Client: The target is glycerol-3-phosphate cytidylyltransferase from Myroides, with this sequence: MKVGITFSPFYSLDAQYLAMLQDAKQHCDYLIVGLQTNPAKDHNYTEPATLSLTERFVQLNNCELIDEIIPYETEQDVEDIMRAFYINVRFVQEKYKEDFIAKDYCDEVAIEIRYFNF

The starting minibinder is: QRPRRFLLEDLPPDFAERQLARFDLLVGIVGFDPDSPFGQRRAMVAAILAGDADAAERIRQEFYERFIR

Folding the sequences together gives this model.
Amino acid sequence: MKVGITFSPFYSLDAQYLAMLQDAKQHCDYLIVGLQTNPAKDHNYTEPATLSLTERFVQLNNCELIDEIIPYETEQDVEDIMRAFYINVRFVQEKYKEDFIAKDYCDEVAIEIRYFNF
Amino acid sequence: QRPRRFLLEDLPPDFAERQLARFDLLVGIVGFDPDSPFGQRRAMVAAILAGDADAAERIRQEFYERFIR
């Protein structure tokens, strides 16, 4: 059994996010989505209203590709969750390949890193 | 294939408190069912907060056997 995780503020369950989840599920048996509770780093504040935590959770919870949702807030939470919850593979968007949260931790404990592109 | 013991010394002192609060934000949406995956994750974090590393380890292992395997 391979347990996979991806972390995201997840603003909407659009076709790009569904394609990412489908790709991730081809490489793990149990897929966890880390859902950011308060995504404070949105540059585009005037874009369409961001869904509430409740609304984002409900969308993800209705997605059959996702086996579990775990809330997180900060960069430190990403490492702590991967340490406390059994994780084998982490999915990261390719555009963040050079600099993503907790990369050194994944290397230290031999968590496999897979990159995806929309 | 035994999950590694929780490394309480490696977690920030307030991780369990913060994570439990985040789970509690979602209780109103999912409902509280202690036998569900959500309920068991919350119970593991609550055991960490209580300083009961043996209970947290047992819950983590039982979660793997019940829901992942």

Consultant: All structures and binding outcomes here are computed predictions, and none is an experimental measurement.

Client: What happens with D10E and F23Y?

Consultant: The pair is predicted to be harmless, with no real gain. In a binder loop, Glu10 keeps the salt bridge that Asp10 makes with target Arg83. In helix 1, Tyr23 rests against target Pro71 as Phe23 does. Both substitutions preserve the basic chemistry, and the starting design remains the template.

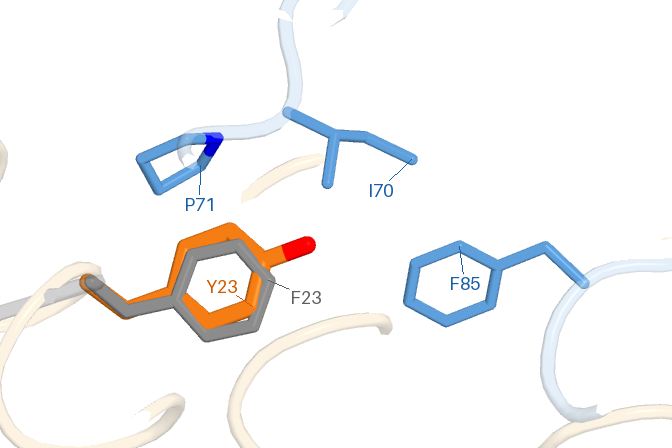
F23Y near target Ile70, Pro71 and Phe85, with the old side chain gray, the new one orange and target residues blue. Here and below, any dashes link polar atoms that lie close in one sampled model; a bond that most other predictions lack is treated as absent in the text.

Client: How about R22L and I29F, both in helix 1?

Consultant: Predicted binding hardly moves, so the template stays. Leu22 still meets target Thr37, Pro71 and Tyr72 but gives up the arginine's salt bridge to Asp77. Phe29 keeps target Thr54 and Phe57 and also reaches Val58. Binder Arg18 gains a salt bridge to target Asp80, so gains and losses may cancel.

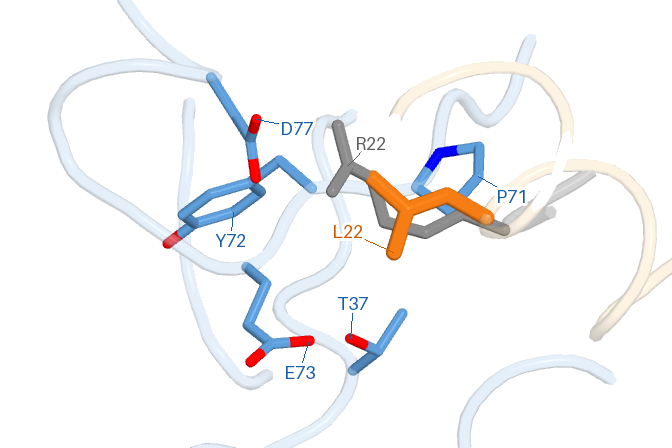
R22L with target Thr37, Pro71, Tyr72, Glu73 and Asp77.

Client: And F6H with I29M?

Consultant: This mutant is about as likely to bind as the template, by the model, and is not kept. Binder Phe6 only grazes target Ala84 from its loop, whereas His6 hydrogen-bonds to the backbone of target Met82 and touches Tyr86. Met29 covers the same target residues as Ile29. A new hydrogen bond need not bring a net gain, perhaps because polar groups must shed water to form it.

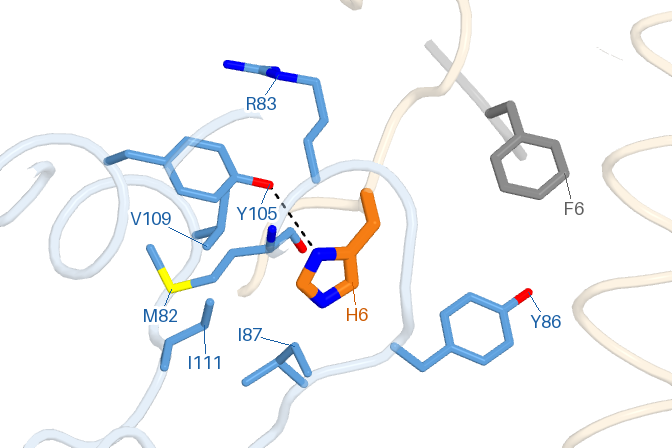
F6H, with the old binder laid onto the new pose, near target Met82, Arg83 and Tyr86.

Client: What do Y64H and E65D do in helix 3?

Consultant: They are computed to be neutral, leaving the template as it is. His64 takes over the tyrosine's contact with target Tyr86, suggesting that a smaller ring can serve there. Neither acid at binder position 65 makes lasting contact with the target.

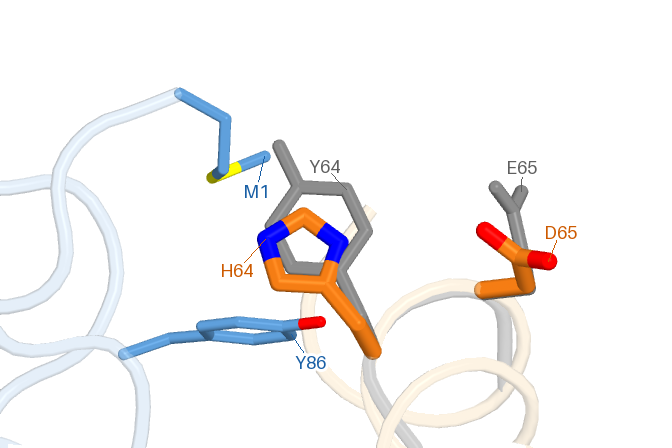
Y64H and E65D with target Met1 and Tyr86.

Client: What about L11I and R22F?

Consultant: Together they are predicted to weaken binding and are dropped. Binder Ile11 keeps the leucine's contacts with target Asp80 and Arg83. Phe22 loses target Tyr72 and the Asp77 salt bridge, and reaches Leu53 instead. Meanwhile binder Leu25 and Leu26 both lose Leu53, and Leu26 also loses Pro71. The Leu22 mutant tolerates losing that salt bridge, so crowding by the ring seems a likelier cause, though Ile11 may contribute.

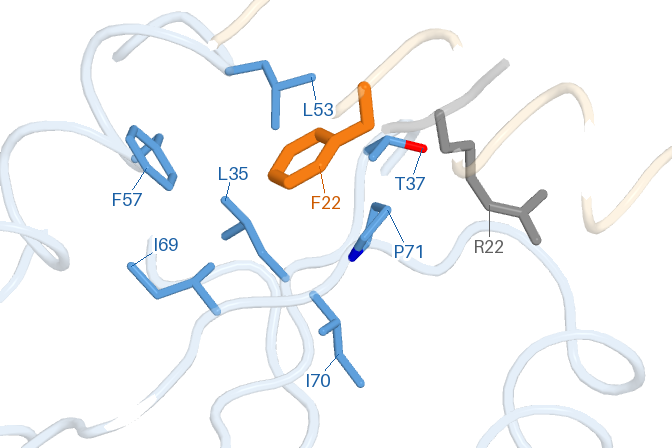
R22F among target residues including Thr37, Leu53, Phe57 and Pro71.

Client: How does the mutant with R18I and F63Y fare?

Consultant: It is much less likely to bind, by the model, and is set aside. In helix 1, Arg18 forms a salt bridge with target Asp77, while Ile18 has no stable partner. Binder Arg22 also slips off target Thr37 and Tyr72. In helix 3, Tyr63 hydrogen-bonds to target Tyr30, which Phe63 only brushes. Losing a positive charge beside an acidic patch is a plausible cause, but the substitutions cannot be judged separately.

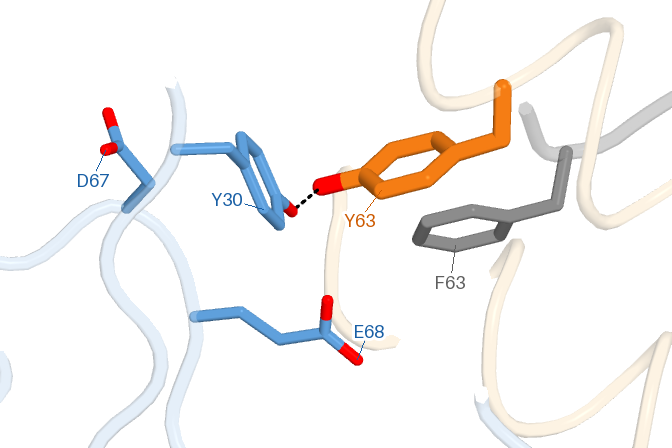
F63Y with target Tyr30, Asp67 and Glu68.

Client: What comes of P37K and M44F in helix 2?

Consultant: They are predicted to strengthen binding, and this mutant becomes the template. Binder Pro37 has no steady contact, but Lys37 hydrogen-bonds to the backbone of target Asp67. Phe44 keeps the methionine's contact with target Phe85 and extends to Ala84, which binder Leu11 and Phe15 now touch too. Fuller cover of this nonpolar patch may help, as may the new hydrogen bond.

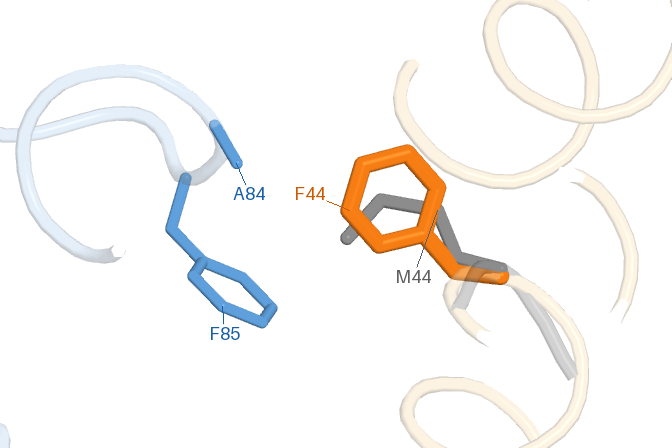
M44F with target Ala84 and Phe85.

Client: What if I29F is paired with R69H?

Consultant: The computed effect is negligible, and neither is adopted. Phe29 again adds target Val58 to Thr54 and Phe57, while the binder's terminal residue only skims target Met1 in either form. Ile, Met and Phe all seem acceptable at binder position 29, with no evident reward for bulk.

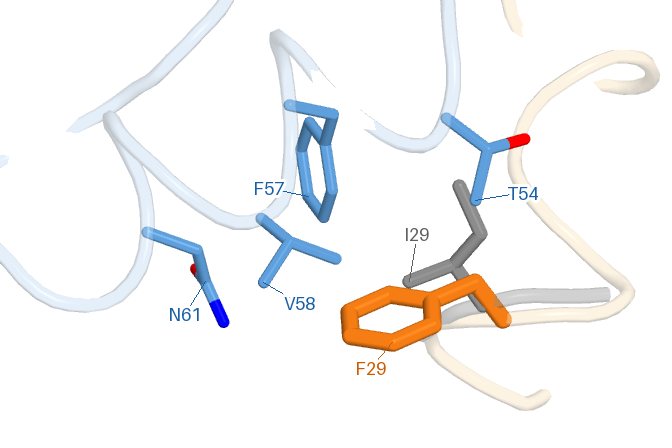
I29F with target Thr54, Phe57, Val58 and Asn61.

Client: And K37M with F44H?

Consultant: That combination is predicted to be harmless, though no improvement, so Lys37 and Phe44 stay. Met37 trades the backbone hydrogen bond for contact with target Tyr30 and Glu68. His44 still covers target Ala84 and Phe85. The earlier gain therefore seems to require neither lysine nor phenylalanine specifically.

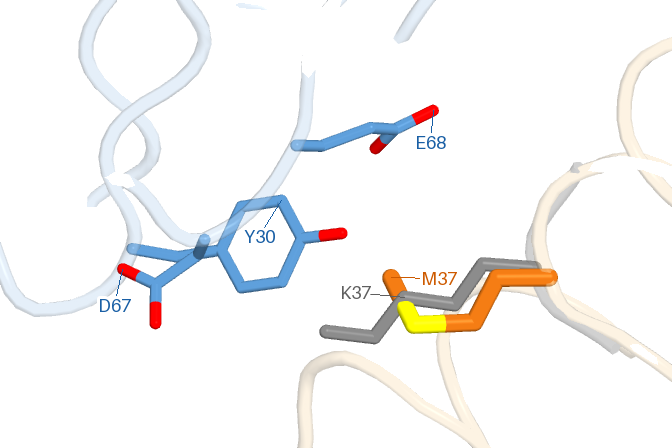
K37M with target Tyr30, Asp67 and Glu68.

Client: What is the effect of P3V and R41D?

Consultant: It is computed to be unfavorable, and the template stands. Arg41, in helix 2, forms a salt bridge with target Glu68 and lies against Phe85. Asp41 loses both and puts a negative charge beside Glu68, so repulsion is a likely cause. Binder Arg60 picks up a salt bridge to Glu68, apparently without making up the loss. Val3 also retains little of the proline's contact with target Tyr86.

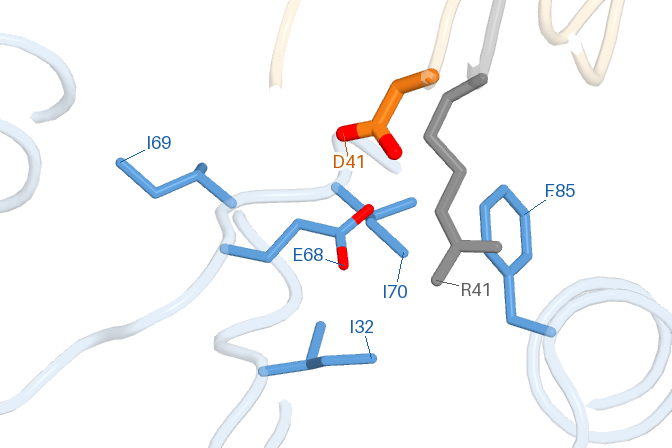
R41D among target Ile32, Glu68, Ile69, Ile70 and Phe85.

Client: How do P3E and A50E compare with the template?

Consultant: Predicted binding is essentially unchanged, and they are not carried forward. Binder Glu3 largely lets go of target Tyr86, and position 50 in helix 2 has no steady contact before or after. The Pro3 contact looks dispensable, which points toward Asp41 as the trouble in the previous mutant.

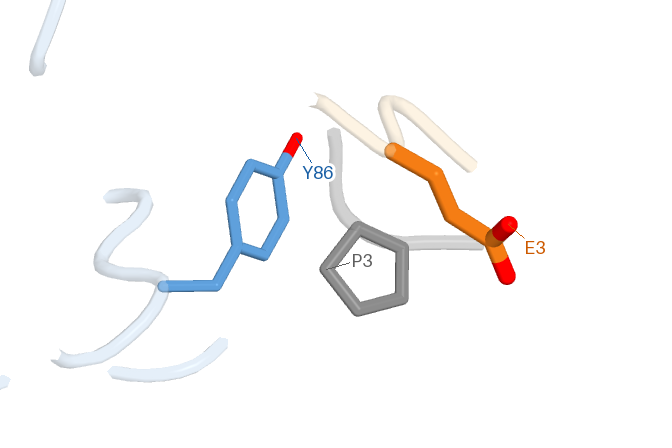
P3E with target Tyr86.

Client: What about F44L and R60E?

Consultant: These are computed to be neutral, so the template is retained. Binder Leu44 keeps target Phe85 but loses Ala84, while neighboring Val45 gains Phe85 and may compensate. In helix 3, position 60 only brushes target Ala84, Phe85 and Tyr86 as either Arg or Glu, which may be why this charge reversal is tolerated.

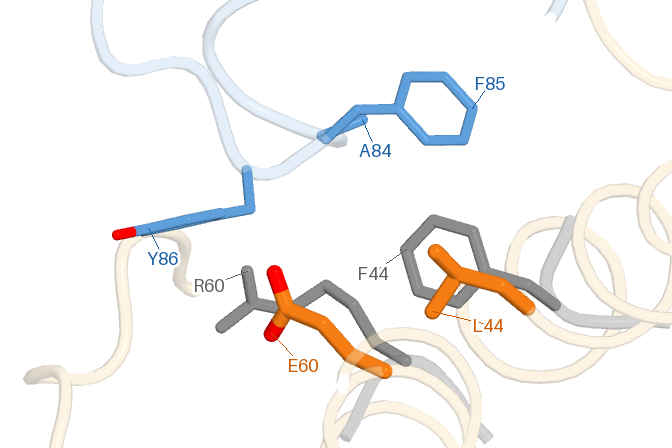
F44L and R60E with target Ala84, Phe85 and Tyr86.

Client: And P3E together with L26D?

Consultant: The pair is predicted to be harmful and is discarded. Leu26, in helix 1, sits among target Leu53, Phe57 and Pro71. Asp26 keeps only Phe57, and binder Leu25 loses Leu53 as well. Glu3 leaves target Tyr86, but P3E is tolerated alongside A50E. The cost probably comes from placing a carboxylate in a hydrophobic patch with no positive partner.

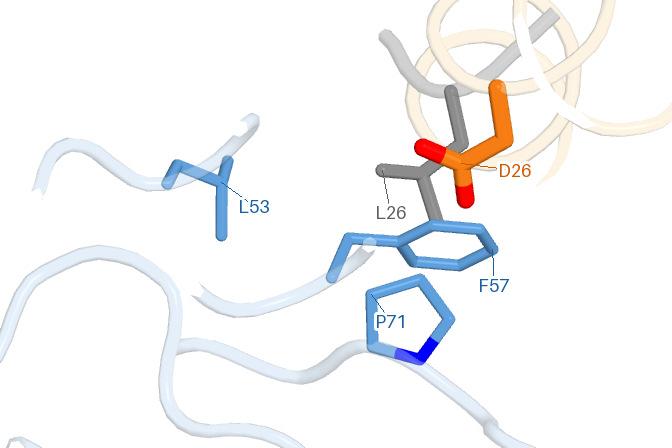
L26D with target Leu53, Phe57 and Pro71.

Client: What do L7N and F38L do?

Consultant: They make the binder more likely to bind, by the model, and this mutant is the new template. Neither position 7, in a loop, nor position 38, in helix 2, holds a steady target contact before or after. Elsewhere, binder Phe23 gains target Ile70 and Phe85, while binder Phe15 loses Ile81 and Leu26 loses Leu53. The binder may settle differently, but the contacts do not clearly explain the gain.

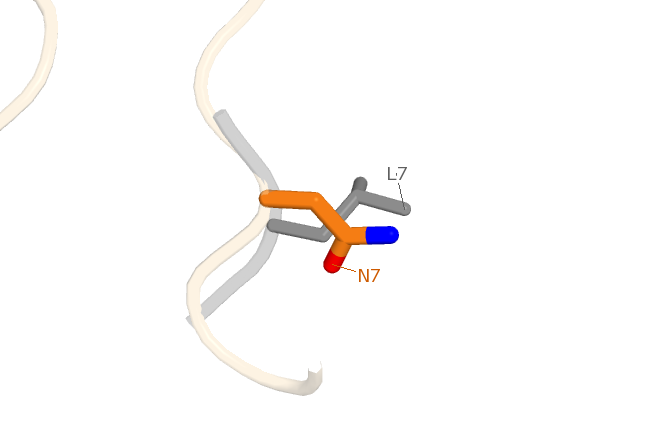
L7N, with no target residue close enough to be drawn.

Client: How about R60W and F63R in helix 3?

Consultant: They are predicted to weaken binding sharply, so the template is unchanged. Trp60 keeps the hydrogen bond that Arg60 makes in this template to the backbone of target Ala84, and adds Tyr86. Phe63 lies against target Glu68, whereas Arg63 forms a salt bridge with it and hydrogen-bonds to Tyr30. However, binder Ile68 loses target Val3 and Tyr30, and binder Phe67 takes its place. The helix may be shifting at a cost the new bonds cannot repay.

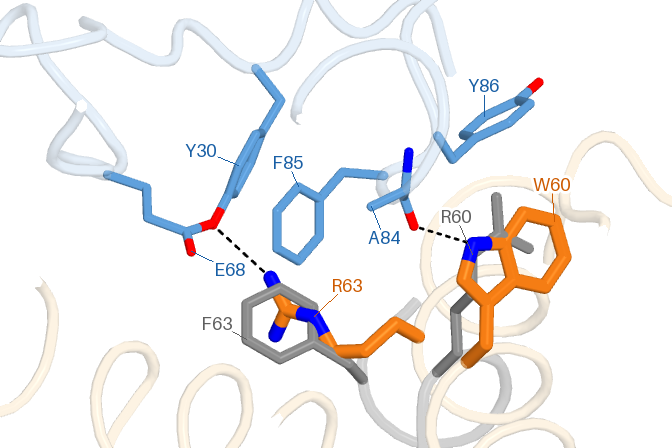
R60W and F63R with target Tyr30, Glu68, Ala84, Phe85 and Tyr86.

Client: And Q19K with F63L?

Consultant: This mutant is computed to be strongly unfavorable and is not kept. Gln19, in helix 1, hydrogen-bonds to the backbone of target Pro71. Lys19 gives that up for contact with target Asp80 and a salt bridge to Asp77, while binder Leu11 loses Asp80 and Arg83. Leu63 loses the contact with target Glu68. Every mutant replacing binder Phe63 suffers a large predicted loss, suggesting that it matters, although each carries another substitution too.

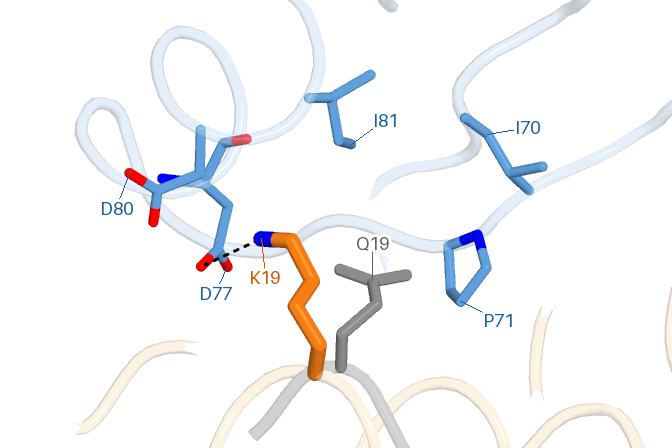
Q19K with target Ile70, Pro71, Asp77, Asp80 and Ile81.

Client: Which design is best overall?

Consultant: The one carrying L7N, P37K, F38L and M44F. It is far more likely to bind than the start, by the model, and its interface is predicted with confidence. Its sequence is: QRPRRFNLEDLPPDFAERQLARFDLLVGIVGFDPDSKLGQRRAFVAAILAGDADAAERIRQEFYERFIR

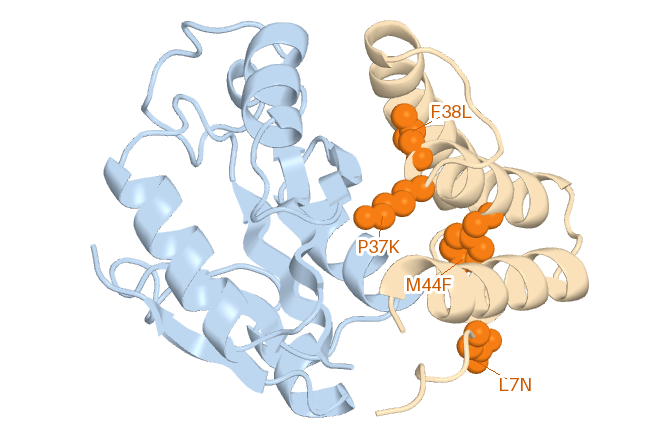
The final complex, with the target pale blue, the binder pale orange and side chains that differ from the start as orange spheres.

Client: So what does this target want from a binder?

Consultant: The predictions favor a hydrophobic face on helix 1, with binder Phe23, Leu25, Leu26, Ile29 and Val30 covering target Leu53, Phe57, Ile70 and Pro71. Binder Leu11, Phe15 and Phe44 cover target Ala84, with Phe44 also reaching Phe85, and binder Tyr64 and Ile68 meet target Tyr86, Val3 and Tyr30. Around these, the predictions favor binder Arg18 facing target Asp77, Arg41 facing Glu68, Gln19 bonding to the Pro71 backbone, and Phe63 left in place.

There is some latitude at binder position 29, which takes Ile, Met or Phe, at 37, which takes Lys or Met, and at 44, which takes Phe, His or Leu. Asn7 and Leu38 are favored together despite lacking steady target contacts. Since all substitutions come in pairs, these single-position preferences are inferences. The predictions argue against an acid at binder position 26 or 41, a bulky ring at 22, and new salt bridges that come at the expense of existing packing.